# Fitting a minibinder to the antitoxin YefM

A threonine on one helix of YefM offers a hydrogen bond to the binder's backbone, a polar point in a stretch rich in leucines. YefM, an antitoxin from Gammaproteobacteria, is the target here, and the binder is a helical protein of 94 residues. Every structure and binding outcome below is computed rather than measured.

Target sequence: MRTISYSEARQNLSATMMKAVEDHAPILITRQNGEACVLMSLEEYNSLEETAYLLRSPANARRLMDSIDSLKSGKGTEKDIIE

Starting binder: SSERLSDEELAEAFEAFKDFKEEVNKQKSEEFVSVRFRARRQYGRFLVLLSRYLDAEGDEERQDELLDKMEEAVEDYKELREEYYRELRRRRAQ

Modelled complex:
């Protein structure tokens, strides 16, 4: 959602980094003649790495998904938690 | 009125996070890059919390702490989902 140009990021780098940290949301940095880049806090990056590590092996991922599926009862209840 | 998510509701929440992450991932434009990253992060964070919750079977205090965090994550998901659909509607109206 938050997008800024390369020029704006360069001029306001400290504030841009602070915003990414405070909002826990990445910032897209766009360029006219280059590929866009994403700025994120180290904490956000580490969170993504933790998830990737958990799922790194297909066998571990399958075992985890099976465990989650076992939490589902045979009830035919509607899902009301999420709109 | 129960305030705690049951095991069944945790599984339902996980499916909701997964489905939302997949739905948002279909939006490839630069305007949705932040929402895509945040949805993926929310999905991954909830999966990690749920994995820890399952591993903590028998440790009631630890599971209660993890439930607090997972319930917080569900509220954050609802906010992000509302933000996503509001933005999607705004784009279609223009």
């Amino acid at each position: 959602m938050r997008t800024i140009s390369y020029s704006e990021a360069r001029q306001n780098l400290s504030a841009t980094m602070m915003k990414a940290v405070e909002d826990h949301a990445p910032i897209l940095i766009t360029r006219q003649n280059g590929e866009a880049c994403v700025l994120m806090s180290l904490e956000e990056y580490n969170s993504l790495e933790e998830t990737a590590y958990l799922l790194r092996s297909p066998a571990n991922a399958r075992r985890l998904m099976d465990s989650i599926d076992s939490l589902k009862s045979g009830k035919g209840t509607e899902k009301d938690i999420i709109e | 009125s129960s305030e705690r998510l049951s095991d069944e509701e945790l599984a339902e929440a996980f499916e909701a996070f997964k489905d939302f992450k997949e739905e948002v991932n279909k939006q490839k434009s630069e305007e949705f890059v932040s929402v895509r990253f945040r949805a993926r992060r929310q999905y991954g964070r909830f999966l990690v919390l749920l994995s820890r919750y399952l591993d903590a079977e028998g440790d009631e205090e630890r599971q209660d702490e993890l439930l607090d965090k997972m319930e917080e994550a569900v509220e954050d998901y609802k906010e992000l989902r509302e933000e996503y659909y509001r933005e999607l509607r705004r784009r279609r109206a223009q």

Mutations are always in the binder. Each variant is built on the running best, initially the starting design, and compared with it.

## S34->E + L47->M

Both positions lie in binder helix 2, where S34 touches target M1 and L47 nestles among target L54, L55, L64 and M65. This mutant is predicted to bind less avidly than the running best. No reliable complex emerges, so contacts cannot explain the loss.

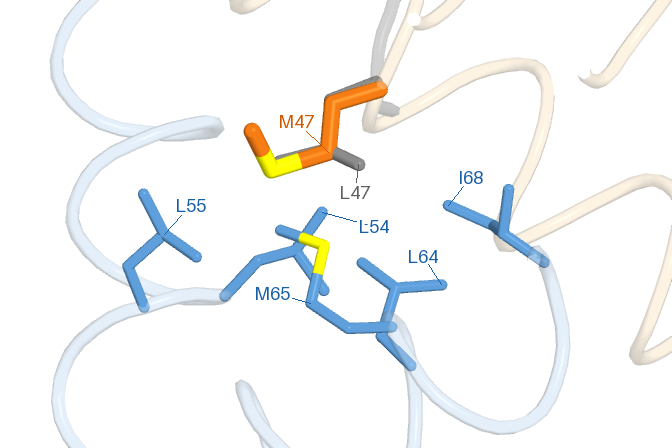
L47->M beside target L54, L55, L64 and M65, with the old side chain gray, the new one orange and target residues blue. In every panel, a dashed line is a polar contact in that particular model; the discussion ignores those that don't recur across predictions.

## L47->I + Y77->K

L47 occupies that same hydrophobic cluster, and Y77, in helix 3, rests against target I82. In a word, the prediction is worse. I47 only grazes target L54, L55 and L64, and K77 has no lasting partner. Isoleucine branches nearer the backbone and may fit poorly, though either mutation could be responsible.

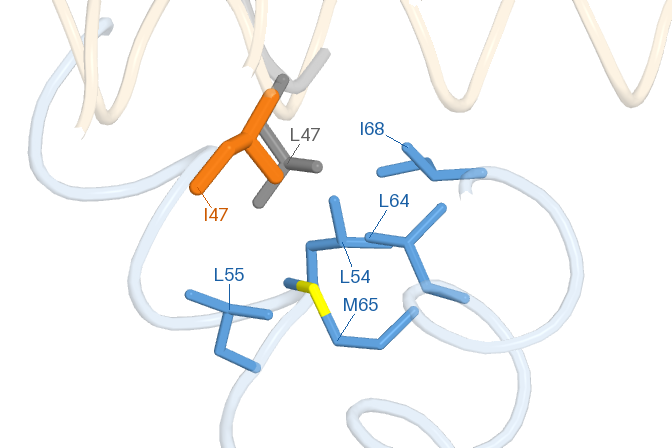
L47->I beside target L54, L55, L64 and M65.

## E15->D + S34->V + V35->L

In helix 1, E15 forms a salt bridge with target K72 but lies near the like-charged target D69. S34 touches target M1, while V35 has no stable contact. This variant is a stronger predicted binder and becomes the running best.

D15 keeps the bridge without the close approach to D69, and V34 meets target R2 and P26. L35 remains unengaged. Less repulsion and added nonpolar contact could both contribute.

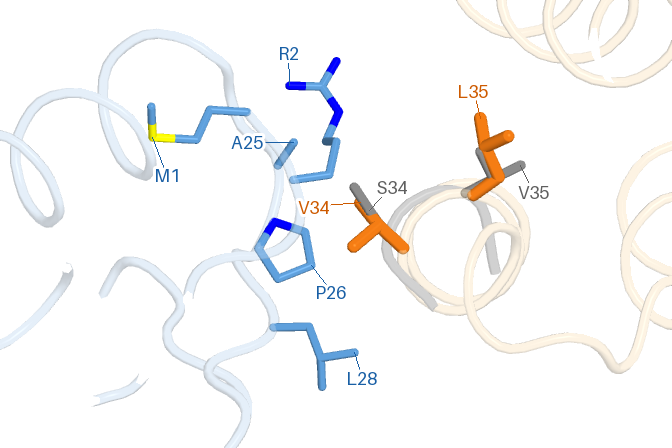
S34->V and V35->L near target M1, R2, P26 and L28.

## E8->Y + A11->E + Y43->F

In helix 1, E8 brushes target L71 and K72, and A11 sits against both. Y43, in helix 2, grazes target M65. Placed in the running best, these mutations shift predicted binding unfavorably.

Y8 touches target K72 and makes a backbone hydrogen bond with L71, while F43 loses contact. E11 bridges to K72, but it approaches target D69, and binder D15 loses its own bridge. The new acid may simply trade one ion pair for another while adding repulsion.

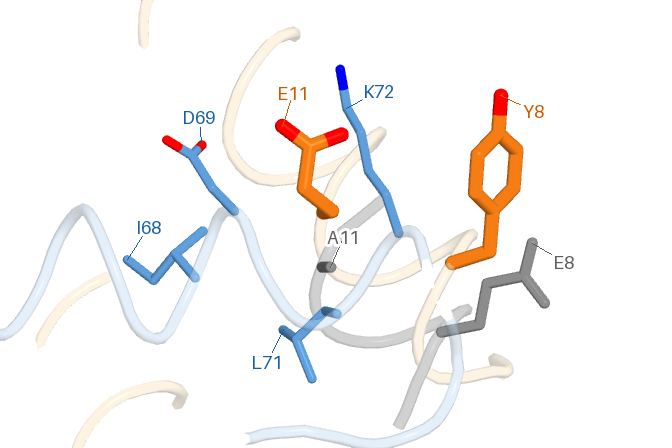
A11->E and E8->Y beside target I68, D69, L71 and K72.

## S2->P + F37->L

S2, in the opening loop, has no stable contact. F37, in helix 2, lies against target P26, M40 and L48. Predicted binding is improved, and both mutations are carried forward.

L37 keeps target P26 and exchanges the other partners for V38, while P2 stays unengaged. Leucine may fit this surface better than a rigid ring, although an indirect effect of the proline remains possible.

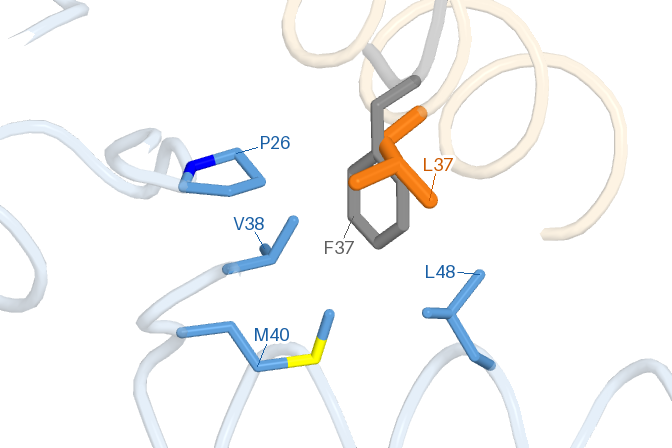
F37->L among target P26, V38, M40 and L48.

## V34->Q + R45->Q

V34 now contacts target R2, P26 and I27, while R45, also in helix 2, skims target T51. The mutant should bind far less avidly, according to the prediction.

Q34 hydrogen-bonds to the backbone of target R2 and P26, and Q45 makes only glancing contacts. Binder R38 loses its hold on target A25 and P26. The new hydrogen bonds apparently fail to repay the lost nonpolar fit.

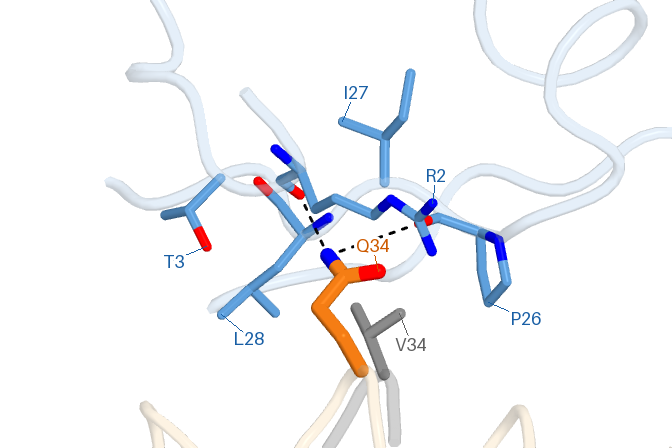
V34->Q beside target R2, P26 and I27.

## F14->R + A16->M + Y77->D

F14, in helix 1, covers target M65 and I68. A16 and Y77 have no stable contact in the running best. The predicted verdict is much worse.

M16 and D77 remain unengaged. R14 keeps target I68 and bridges to D69, but gives up M65 and nears the positive K72. Binder L47 also loses target L54. A charge probably substitutes poorly for a ring on this hydrophobic patch.

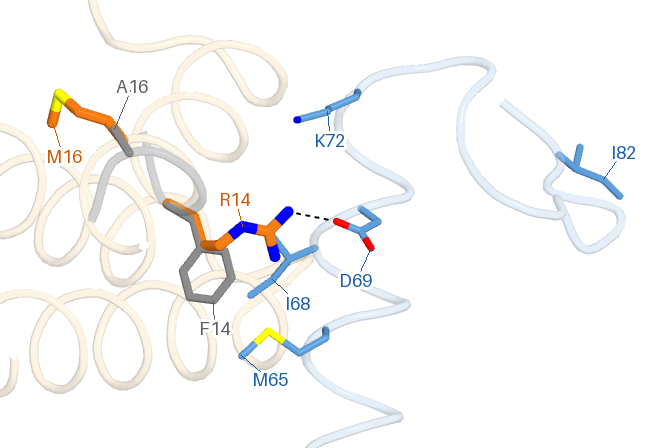
F14->R and A16->M with target M65, I68, D69, K72 and I82.

## A16->L + R52->H

A16 has no stable partner, whereas R52, in helix 2, forms a salt bridge with target E50. This variant is about equal in predicted binding, and the running best stands. L16 is unengaged and H52 merely grazes E50, suggesting that the bridge is dispensable.

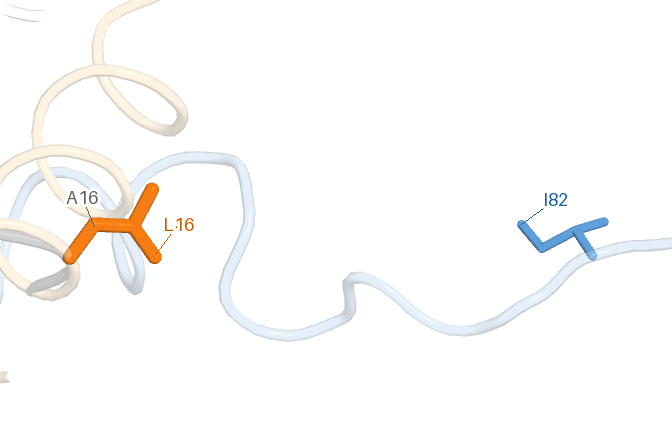
A16->L with target I82.

## G44->N + R52->Y

The backbone of G44, in helix 2, hydrogen-bonds to target T51, and R52 pairs with target E50. Together, the mutations shift predicted binding very unfavorably.

N44 keeps the backbone bond and presses against T51, Y52 hydrogen-bonds to E50, and binder L47 loses target L54. Since R52->H was tolerated, the likelier culprit is a side chain at 44 wedging the helices apart.

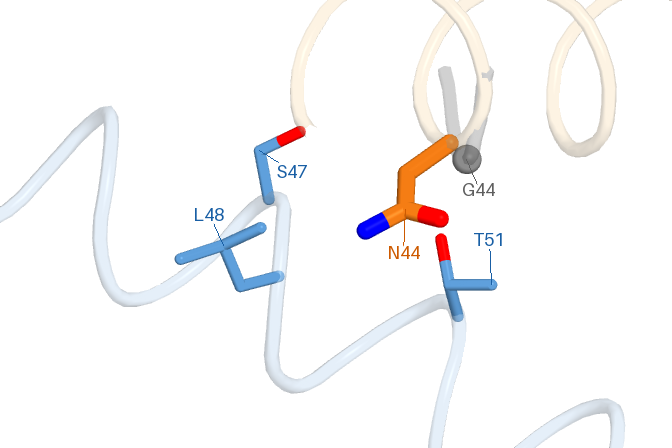
G44->N beside target S47, L48 and T51.

## D7->E + E8->S + E30->P

In helix 1, D7 touches target L71, and E8 brushes L71 and K72. E30, in helix 2, rests on target L28. Predicted binding is severely impaired.

E7 keeps L71, while S8 and P30 make only faint contacts. Binder D55 gains a bridge to target R63, but binder L47 loses target L54 and M65, and binder S51 loses target L64. Proline, lacking a backbone NH, may disturb helix 2 and loosen these distant contacts.

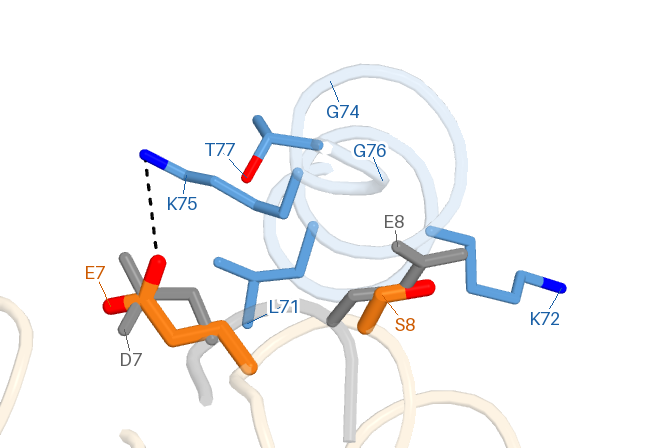
E8->S and D7->E near target L71, K72 and K75.

## E8->R + A11->G + R40->L

E8 brushes target L71 and K72, A11 sits against them, and R40, in helix 2, only grazes target L48. This mutant is expected to bind more avidly and becomes the running best.

L40 settles against L48, a natural hydrophobic pairing. R8 and G11 touch the target lightly, and binder D15 now lies snugly along target K72. Glycine may permit a closer approach, but the three effects cannot be separated.

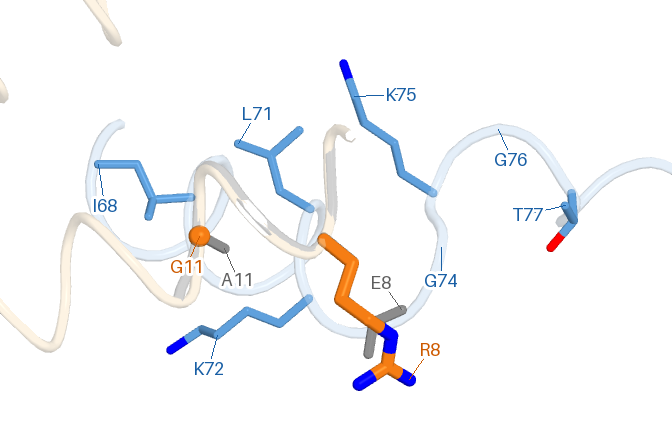
A11->G and E8->R near target I68, L71 and K72.

## E30->D + L37->R + R52->A

E30 rests on target L28, L37 contacts target P26 and V38, and R52 pairs with target E50. In brief, the prediction is far worse.

The binder shifts position. R37 bridges to target E44 and leaves V38, D30 only brushes target M1, and A52 is unengaged. Binder V33 loses target L28, and binder V34 loses target R2 and P26. The charge at 37 may pull helix 2 from its nonpolar seat.

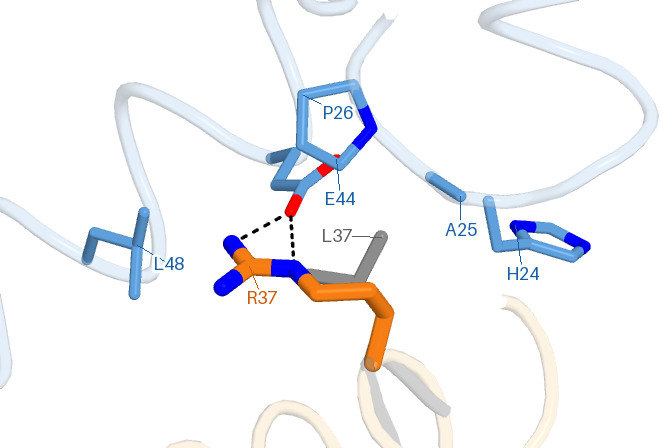
L37->R near target P26, E44 and L48, with the old binder laid onto the new pose.

## G44->K + E57->R + E87->G

G44 bonds to target T51, loop residue E57 has no stable partner, and E87, in helix 3, grazes target M1. This variant is a far weaker predicted binder. It yields no dependable complex to inspect, though crowding by lysine would agree with the G44->N result.

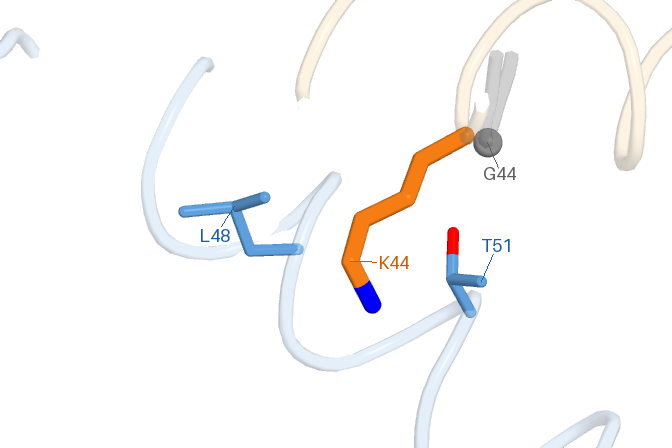
G44->K beside target L48 and T51.

## D15->I + R41->S + E57->D

D15 bridges to target K72, R41 in helix 2 lies along target E44 and L48, and E57 is unengaged. These mutations move predicted binding sharply downward.

I15 touches K72 but cannot pair with its charge. S41 hydrogen-bonds to E44 but no longer reaches L48, D57 stays unengaged, and binder V33 loses target L28. Both the lost bridge and the reduced packing probably matter.

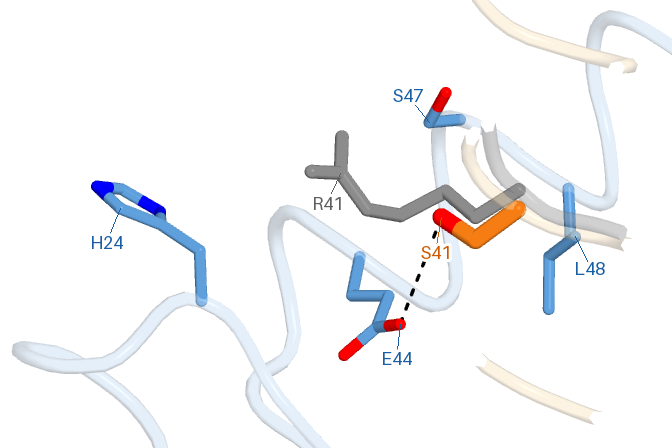
R41->S beside target E44, S47 and L48.

## D15->E + L40->M

D15 pairs with target K72, and L40 sits against target L48. Predicted binding is greatly impaired.

M40 keeps L48, but E15 only skims K72. Binder L47 loses target L54, L64 and M65, while binder L50 gains target L64 and binder D55 bridges to target R63. Glutamate did form the K72 bridge in the starting design, so the trouble may be overall seating, which either longer side chain could alter.

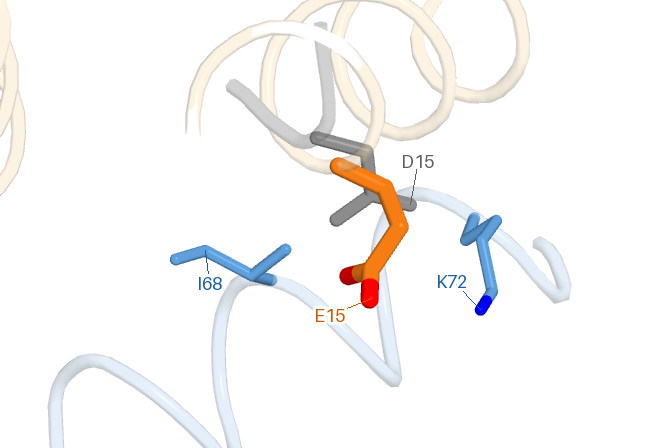
D15->E beside target I68 and K72.

## G11->S + L40->Y + L47->A

G11 lightly touches target I68, L71 and K72, L40 meets target L48, and L47 fills the cluster of target L54, L55, L64 and M65. The mutant is predicted to bind far less avidly. No trustworthy complex results, so any explanation is tentative: alanine could leave a cavity, and tyrosine could crowd L48.

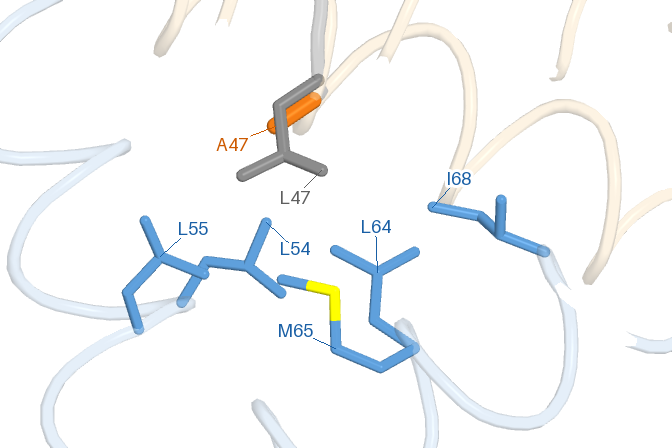
L47->A beside target L54, L55, L64 and M65.

## The resulting design

The overall best carries S2->P + E8->R + A11->G + E15->D + S34->V + V35->L + F37->L + R40->L. It is predicted to bind far better than the starting design, with a confidently modelled interface.

Final binder: SPERLSDRELGEAFDAFKDFKEEVNKQKSEEFVVLRLRALRQYGRFLVLLSRYLDAEGDEERQDELLDKMEEAVEDYKELREEYYRELRRRRAQ

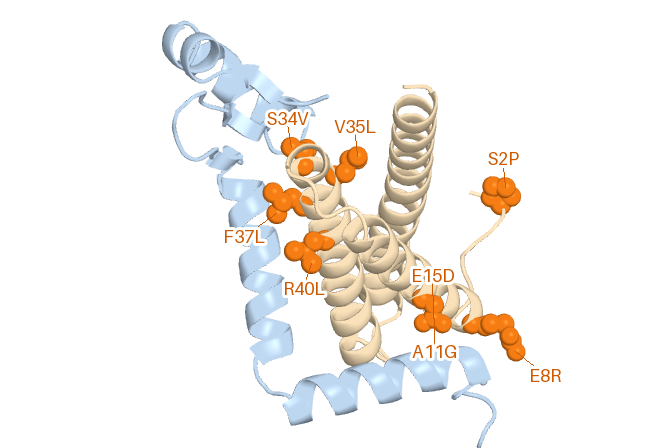
The whole final complex, with the target pale blue, the binder pale orange and side chains that differ from the start as orange spheres.

## What YefM asks of a binder

Because mutations came in groups, the preferences at single positions are inferences. The predictions favor a largely nonpolar face on binder helix 2. Leucine at 47 fills the cluster of target L54, L55, L64 and M65, supported nearby by binder L50, S51 and L54. Glycine at 44 leaves room for the backbone bond to target T51. Valine at 34 and leucine at 37 suit the surface around target P26, with binder E30 and V33 on target L28, while leucine at 40 and the long arginine at 41 cover target L48.

On helix 1, the predictions favor phenylalanine at 14 over target M65 and I68, a very small residue at 11, and aspartate at 15 to pair with target K72 while avoiding D69. The salt bridge from binder position 52 appears less important.

The predictions disfavor side chains at 44, replacements for L47, proline at 30, and polar or charged substitutions at 14, 34 and 37. A new salt bridge or hydrogen bond is unlikely to help here if it costs hydrophobic packing.